# Editing a nanobody loop against a Sphingobacterium leucine-rich repeat protein

The chemical problem at this site was to cover a mixed surface. The target, a leucine-rich repeat domain-containing protein from Sphingobacterium, presented a short strand with backbone groups available for hydrogen bonding, surrounded by both hydrophobic and polar side chains. All structures and binding outcomes here were predicted by a model, and none was measured experimentally.

Target sequence: MENSRLTTLPETFGKLKSLKEINARASSITDFPSSFGQLDGLLKLDFNYSKLKKFPVEICALKAVNNVILNGTNLGRLPDEIYTMRSGVIFTLYQCLNMDYDQLKEITAKRDGLVFYY

Starting nanobody (VHH): QVQLVESGGGLAKPGGSLRLSCVATGTLDNIELFGWYRQAPGKDRELVAEITEGGRPNYADSVKGRFTISRDDAKNAVYLQMSDLKSEDTAVYYCNIKDRVRLGDIYLTGGYWGQGTRVTVSS

The predicted pose of the binder on its target:
């Protein structure tokens, strides 16, 4: 059983065009390659109870994503790039103690197609 | 990356048989699911049969009792034995896999399609 903790993903990660799901539950990943947004087939991201403190801006460029799971993370304010994200994305943010909930309400008021559960 | 090569398509008469094969090559770790899909002209792609890594098959109602799916994990291959073929079975048949790969403490799930093999059933 191989078990090593990653804090970053390889620089060529965005070339994995067939990738559909990433399960990074309880992971230590905090750094994302700029190519991450090129994952045009990626549907689901699971960062449940991971060590994320900042929302990775590269996620906002994903063209097919529909489910982003962020429960139990230490996220605060989402990046302004969230407004460029595709419609039809569901975020789960239960137990995110540092989350800027007023911002989530503002985002929902300004654009359709992003759903936040918290 | 991963490539899927289908073979075994062709022309058959009603009541005939064909055996489709699909071999997956490349960097593979754990093929959770092999599937056969088909697409007739002017119609949506539909599931024909699928088989899990544990060997449990699932069939579309239209092919139950006539088609048999099987897999050979040593060869990373899946097969579709088609019997009692009907004109309605005419389509391009596509192989599909779902492969799970571990990268450190992260799991990645990829999906891959073959280029298809044509099956024509005509009298």
């Amino acid at each position: 059983m191989e078990n090593s903790r990653l804090t970053t993903l390889p620089e060529t990660f965005g070339k994995l065009k067939s990738l559909k799901e990433i399960n990074a539950r309880a992971s230590s990943i905090t750094d994302f390659p700029s190519s991450f947004g090129q994952l045009d087939g990626l549907l689901k991201l699971d960062f449940n109870y991971s060590k994320l403190k900042k929302f990775p801006v590269e996620i906002c460029a994903l063209k097919a994503v529909n489910n982003v799971i962020l429960n139990g993370t230490n996220l605060g304010r989402l990046p302004d790039e969230i407004y460029t994200m595709r419609s039809g994305v569901i975020f789960t943010l239960y137990q995110c103690l540092n989350m800027d909930y007023d911002q989530l309400k503002e985002i929902t008021a300004k654009r359709d197609g992003l759903v936040f559960y918290y | 990356q991963v490539q899927l090569v289908e073979s075994g398509g062709g022309l058959a008469k009603p009541g005939g048989s064909l055996r489709l094969s699909c071999v997956a090559t490349g960097t593979l770790d754990n093929i959770e699911l092999f599937g056969w899909y088909r697409q007739a002209p002017g119609k949506d792609r539909e599931l024909v049969a699928e088989i899990t890594e544990g060997g449990r098959p699932n069939y579309a109602d239209s092919v139950k009792g006539r088609f048999t799916i099987s897999r050979d994990d040593a060869k990373n291959a899946v097969y579709l034995q088609m019997s009692d073929l009907k004109s309605e079975d005419t389509a391009v048949y596509y192989c599909n896999i779902k492969d799970r790969v571990r990268l450190g403490d992260i799991y990645l799930t990829g999906g891959y399609w073959g280029q298809g093999t044509r099956v024509t059933v005509s009298s």

Numbering runs sequentially along each chain and follows no antibody scheme. In the starting model, the binder's CDR3 made the contacts, running along the target's S18 to N23 and reaching its N-terminal loop. Each step edited the baseline, meaning the best design up to that point.

## 1. R102D, G104Y, Y107W

Binder R102 rested against target N3, G104 grazed target S4 and L6, and Y107 paired its backbone with target N23. Predicted binding fell far below the baseline. The model could not place the variant reliably, so any of the charge reversal, the lost glycine flexibility or the larger ring could have been responsible.

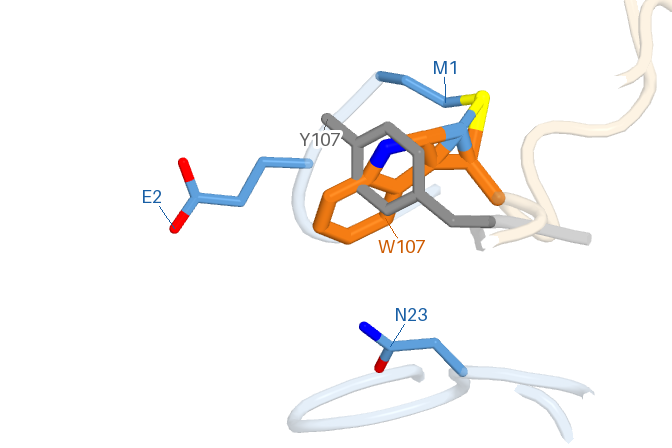
Y107W near target M1, E2 and N23, with the old side chain gray, the new one orange and target residues blue. Each close-up shows one of several predicted models, with close polar atoms joined by dashes; some don't hold up in repeat predictions, and the text doesn't count them.

## 2. T109F

Binder T109 made backbone hydrogen bonds with target K20 and E21 and lay against E21. The model said T109F left the interface about as strong as before, and the edit was not kept. Phenylalanine made the same contacts, which suggested that this position worked mainly through its main chain.

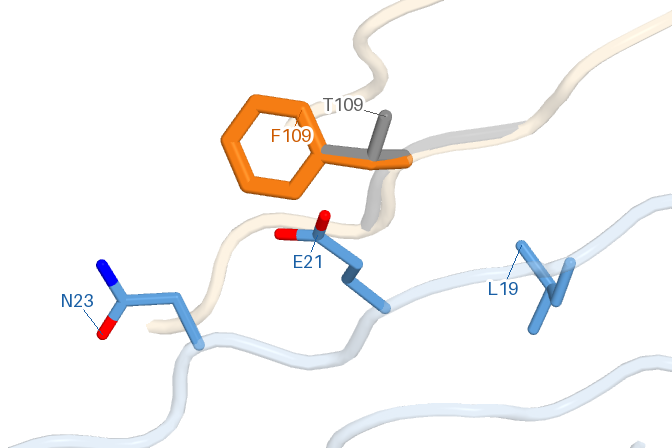
T109F beside target L19, E21 and N23.

## 3. Y107D, G110L

Binder Y107 was backbone-paired with target N23, while G110 only brushed target S18, L19 and K20. The predicted effect on binding was favorable, and the pair became the baseline.

The loop slid along the target by two residues. Binder L110 took over the hydrophobic patch of target F13, L19 and I22 from L108, T109 now paired with target N23, and G111 with target K20 and E21. Binder D107 kept only faint contacts, and D105 left target S4. Burying an additional leucine plausibly helped, although neither edit was tested alone.

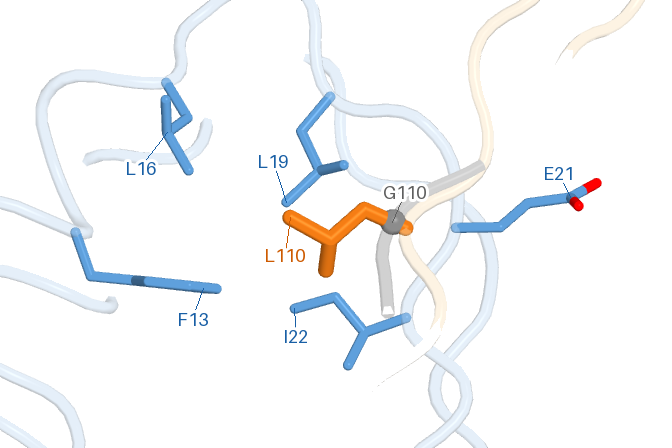
G110L among target F13, L19 and I22, with the old binder laid onto the new pose.

## 4. G104L, L108Y

Binder G104 skimmed target L6, and L108 now sat against target F13 and A24. Computed affinity decreased sharply relative to the baseline. No dependable binding mode emerged. A bulky ring with a hydroxyl may have suited this hydrophobic spot poorly, or the loop may have needed its glycine.

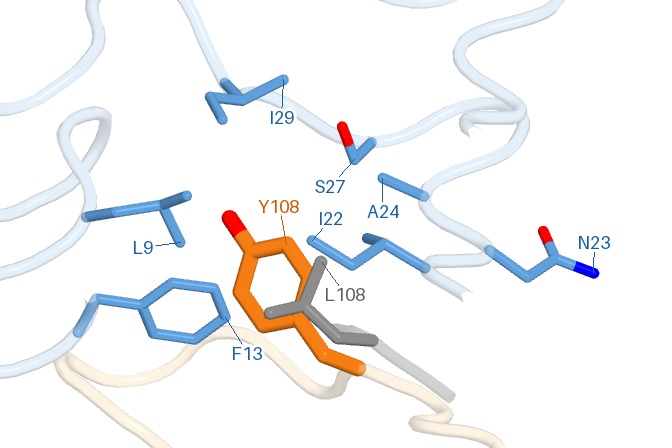
L108Y near target F13, I22 and A24, with the variant laid onto the earlier design's pose.

## 5. D105V, T109S

Binder D105 had a backbone hydrogen bond with target S28, and T109 paired with target N23. Predicted binding after these edits was greatly reduced. The variant had no trustworthy pose to inspect. Valine removed a charge and serine has a weaker preference for strands than threonine, but their effects could not be separated.

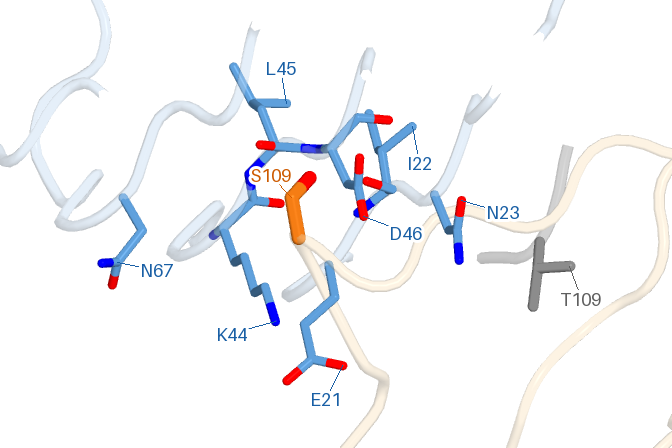
T109S near target E21, I22 and N23, with the variant laid onto the earlier design's pose.

## 6. T109F

In this baseline, binder T109 was backbone-paired with target N23. The prediction for the variant was parity, so the baseline stood. F109 preserved the pairing, again pointing to a main-chain role. Binder L108 picked up target L9, while L103 lost target F13 and I106 lost target T7.

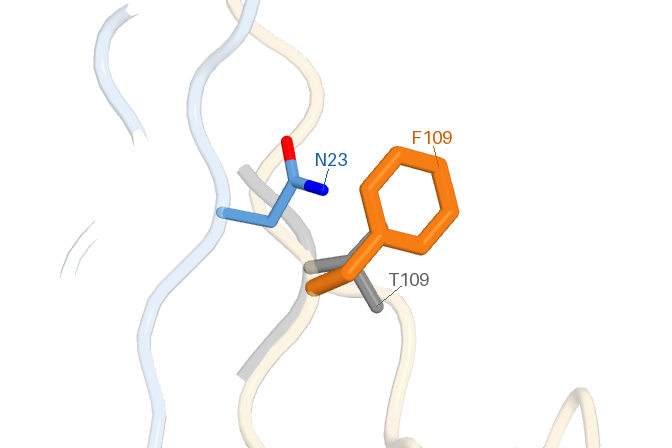
T109F beside target N23.

## 7. D105F, L108V

Binder D105 had its backbone bond to target S28, and L108 leaned on target F13 and A24. The model said these edits weakened the interface. F105 only grazed target T7, and V108 kept A24 but no longer reached F13. Both the missing hydrogen bond and the shorter hydrophobic side chain were plausible costs.

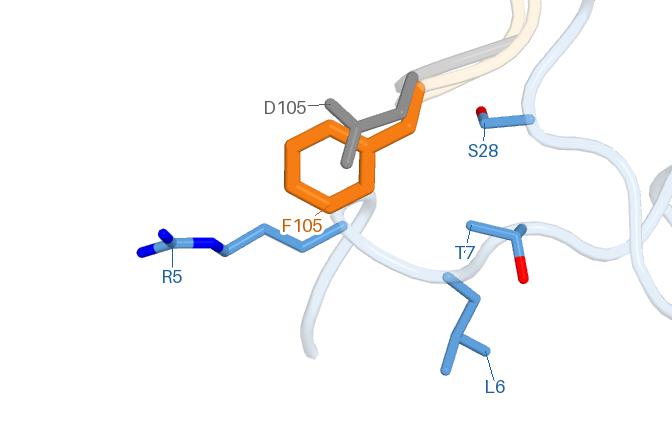
D105F near target R5, L6, T7 and S28.

## 8. L103Y

Binder L103 lay against target P10 and F13. The effect of L103Y on predicted binding was favorable, and it joined the baseline. Tyrosine kept those contacts and added target L9. This gain belonged to a single edit, probably because the broad ring covered more of the nonpolar surface than leucine had.

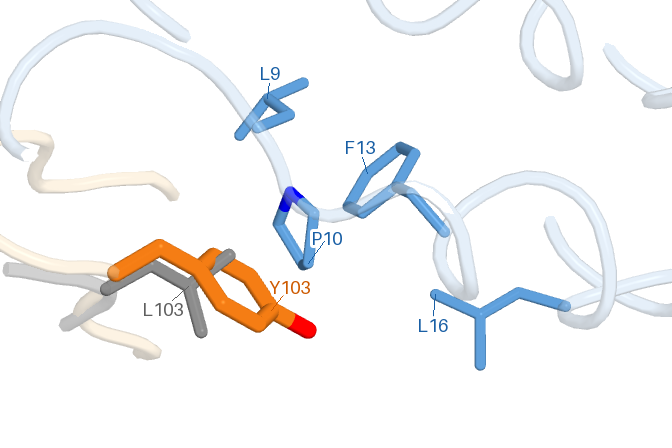
L103Y among target L9, P10, F13 and L16.

## 9. F34M, D107Y, T109F

Binder F34, in CDR1, had no consistent target contact. D107 lightly touched target N23, A24 and S27, and T109 paired with N23. Modelled affinity dropped far below the baseline.

M34 also stayed off the target, Y107 only brushed N23, and F109 kept the pairing. Binder Y103 traded target F13 for L6 and T8, and D105 lost its hold on target L6. The contacts did not clearly explain so large a loss. F34M may have altered the nanobody's support for CDR3.

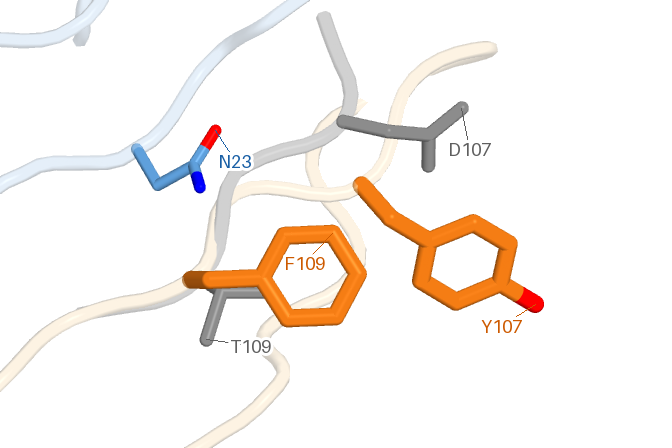
T109F and D107Y beside target N23.

## 10. D107Y, T109F, G111E

Binder D107 again began with faint contacts to target N23, A24 and S27. T109 was paired with target N23, and G111 with target K20 and E21. Binding was predicted to improve, and all three edits were carried forward.

The loop returned to its starting register. Binder Y107 paired with target N23, F109 with K20 and E21, and E111 with S18, while also lying against K20. Binder D105 regained target S4 and Y103 exchanged target L9 for L6, though binder K98 lost a salt bridge to target E21. Glutamate beside a lysine may have favored this register. However, step 9 differed by both having F34M and lacking G111E, so the credit could not be assigned.

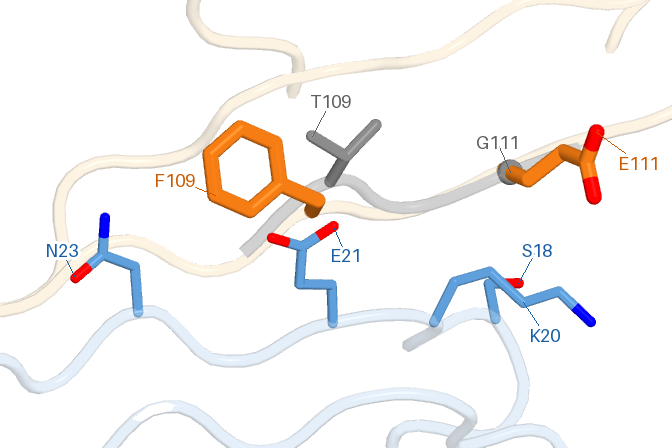
T109F and G111E along target S18, K20, E21 and N23, with the old binder laid onto the new pose.

## 11. L108N

Binder L108 was back in the patch formed by target F13, L19 and I22. The result was a large predicted loss of binding relative to the baseline. The model no longer settled on a credible complex. Asparagine is close to leucine in size, so the likely cause was a polar amide facing side chains that offered it no hydrogen bonds.

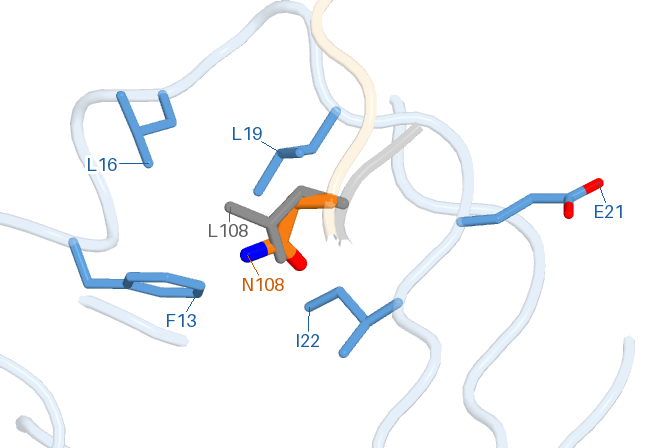
L108N among target F13, L16, L19, E21 and I22.

## 12. F109Y

Binder F109 paired with target K20 and E21 and rested on E21. The model said F109Y left the interface about equally strong, and phenylalanine stayed. Tyrosine repeated those contacts, and binder Y103 regained target L9. The added hydroxyl apparently contributed little.

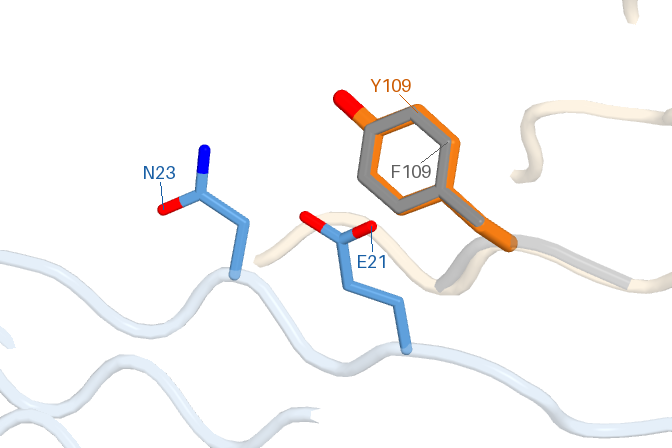
F109Y beside target E21 and N23.

## 13. Y107F, L110I, Y112F

Binder Y107 paired with target N23, L110 covered target S18 and L19, and Y112 lay against S18. The computed effect on binding was detrimental. F107 kept its pairing, but I110 lost L19 and F112 had no stable contact. Salt bridges appeared from binder K98, D105 and E111 to target E21, R5 and K20, respectively. Such exposed ion pairs seemingly could not make up for the lost packing.

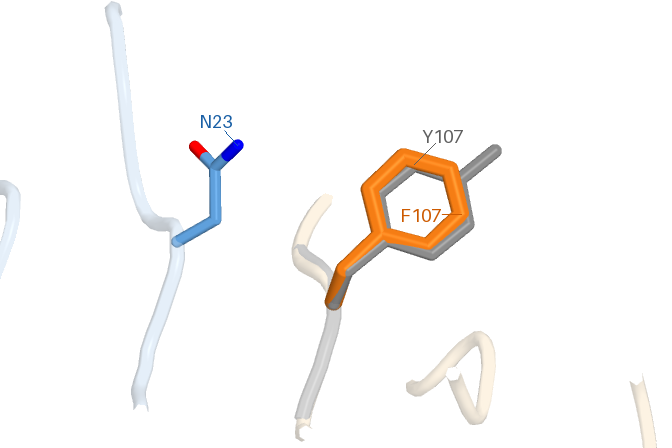
Y107F beside target N23.

## 14. Y107F, L110Q, Y112R

Binder Y107 was again paired with target N23, with L110 on target S18 and L19 and Y112 on S18. Predicted affinity decreased relative to the baseline. F107 and Q110 retained their partners, while R112 scarcely reached S18. Glutamine was probably a poorer neighbor for L19. As in step 13, though, both tyrosines had also been replaced, leaving the cause open.

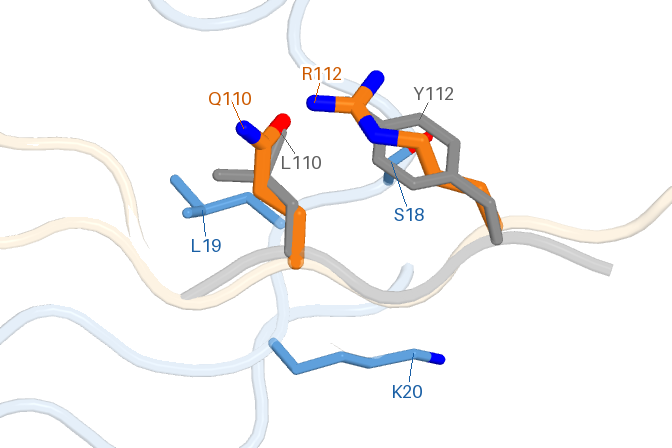
L110Q and Y112R near target S18, L19 and K20.

## 15. G104L, D105E, L110F

Binder G104 skimmed target N3, S4 and L6. D105 paired with target S4, lay against S4 and R5, and hydrogen-bonded to the backbone of L6. Binder L110 covered target S18 and L19. Modelled binding after the edits was reduced.

L104 met target L6 and F110 added target L16. E105 lay against target L6 and S27 and bonded to the backbone of S28, abandoning the aspartate's hydrogen bonds. The extra methylene may have spoiled a fit that the new hydrophobic contacts could not replace.

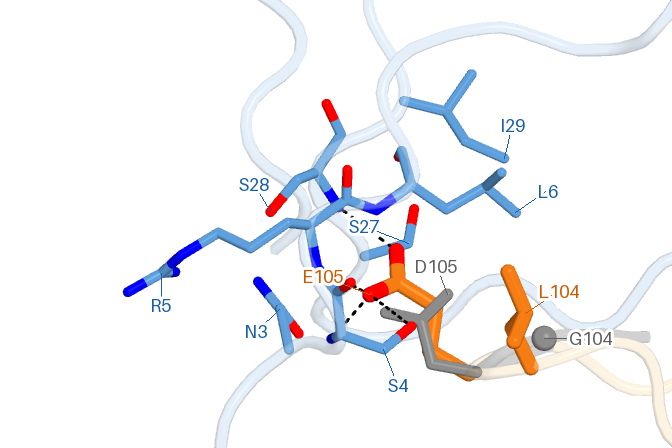
D105E and G104L near target S4, R5, L6, S27 and S28.

## 16. G104V, D105R, Y107H

Binder G104 grazed the target's N-terminal loop, D105 held its S4, R5 and L6, and Y107 paired with target N23. The prediction was a large loss of binding against the baseline. V104 touched target L6 and H107 kept the pairing, but R105 only brushed target N23, and binder I106 lost target L6. A long, positive side chain probably could not occupy the aspartate's place beside target R5.

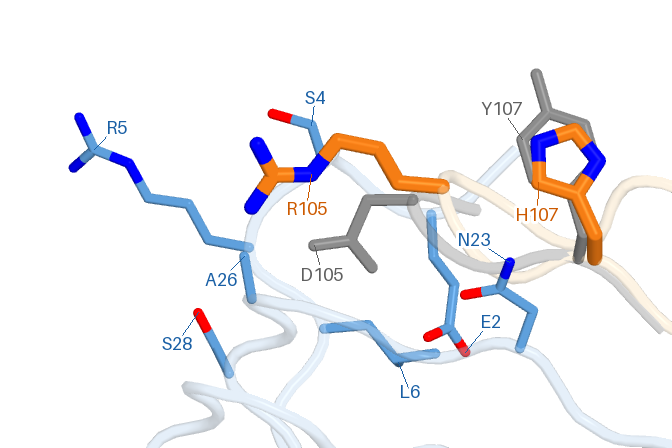
D105R and Y107H near target S4, R5, L6 and N23.

## 17. R102F, Y107F, L108I

Binder R102 made slight contact with target N3, Y107 paired with target N23, and L108 filled the target's F13, L19 and I22 patch. The model said the edits weakened the interface. F102 made no lasting contact, F107 kept its pairing and also leaned on N23, and I108 touched the same patch. Binder Y103 gained target F13, and K98 formed a salt bridge with target E21. These contacts did not explain the loss.

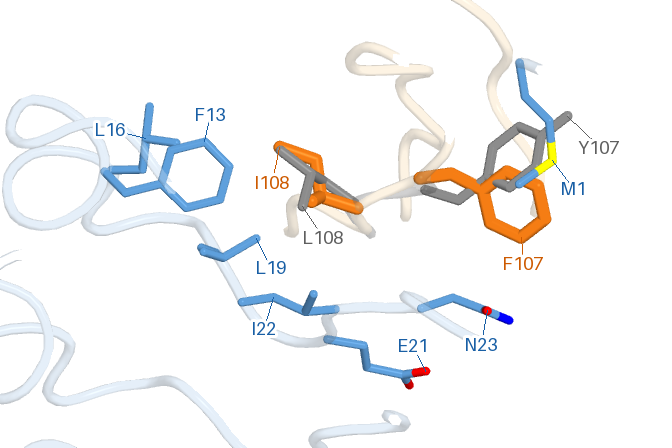
L108I and Y107F near target F13, L19, I22 and N23.

## 18. D105V, E111L

Binder D105 was hydrogen-bonded to the backbone of target S4 and L6 and lay against S4 and R5. E111 paired with target S18 and rested on K20. The expected effect on binding was strongly detrimental. V105 touched target S4 and S27 without the hydrogen bonds, and binder I106 lost target L6. L111 kept the glutamate's contacts but lacked its charge. Losing the aspartate's bonds seemed the likelier cause, though neither edit was isolated.

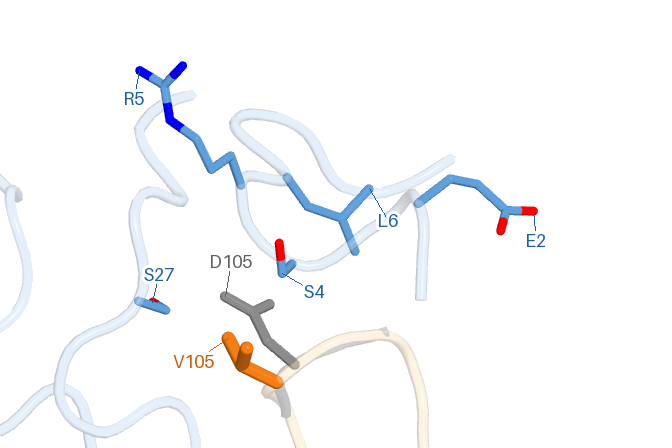
D105V near target S4, R5, L6 and S27.

## What the predictions favored

The best design was the baseline reached in step 10, which differed from the start by L103Y, T109F, G110L and G111E. Its predicted binding was far better than that of the starting nanobody, and its interface was modelled with confidence.

Final sequence: QVQLVESGGGLAKPGGSLRLSCVATGTLDNIELFGWYRQAPGKDRELVAEITEGGRPNYADSVKGRFTISRDDAKNAVYLQMSDLKSEDTAVYYCNIKDRVRYGDIYLFLEYWGQGTRVTVSS

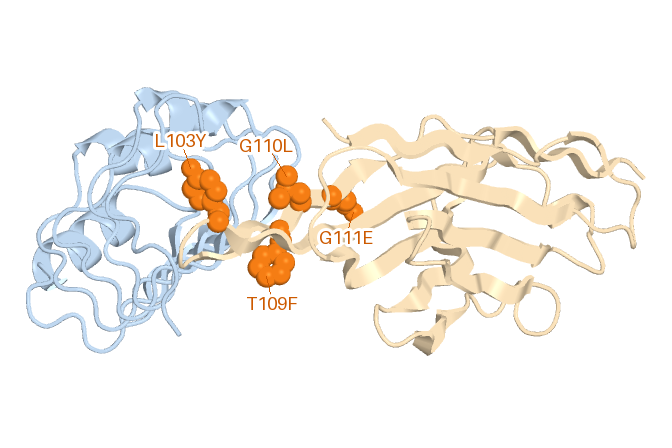
The whole final complex, with the target pale blue, the binder pale orange and side chains that differ from the start as orange spheres.

The predictions favored a CDR3 paired along the target's strand, with binder positions 107, 109 and 111 bonding to the backbone of target N23, K20 and E21, and S18. Position 109 accepted threonine, phenylalanine or tyrosine, while E111 placed a complementary charge near target K20.

Hydrophobic side chains carried much of the rest. The model favored leucine at binder 108 against target F13, L19 and I22, leucine at 110 over target S18 and L19, and tyrosine at 103 over target L6 and P10. Binder I106, never edited, covered target L6, A24 and I29, and Y112 rested on target S18. At the target's N-terminal loop, the preferred residue was a short aspartate at binder 105, bonding to the backbone of S4 and L6.

The clearest thing to avoid was a polar residue such as asparagine at binder 108. Every variant that replaced binder G104, D105 or Y112 was also predicted to bind worse, although those edits always came with others. Extra surface salt bridges were no sign of better predicted binding when packing was lost alongside them.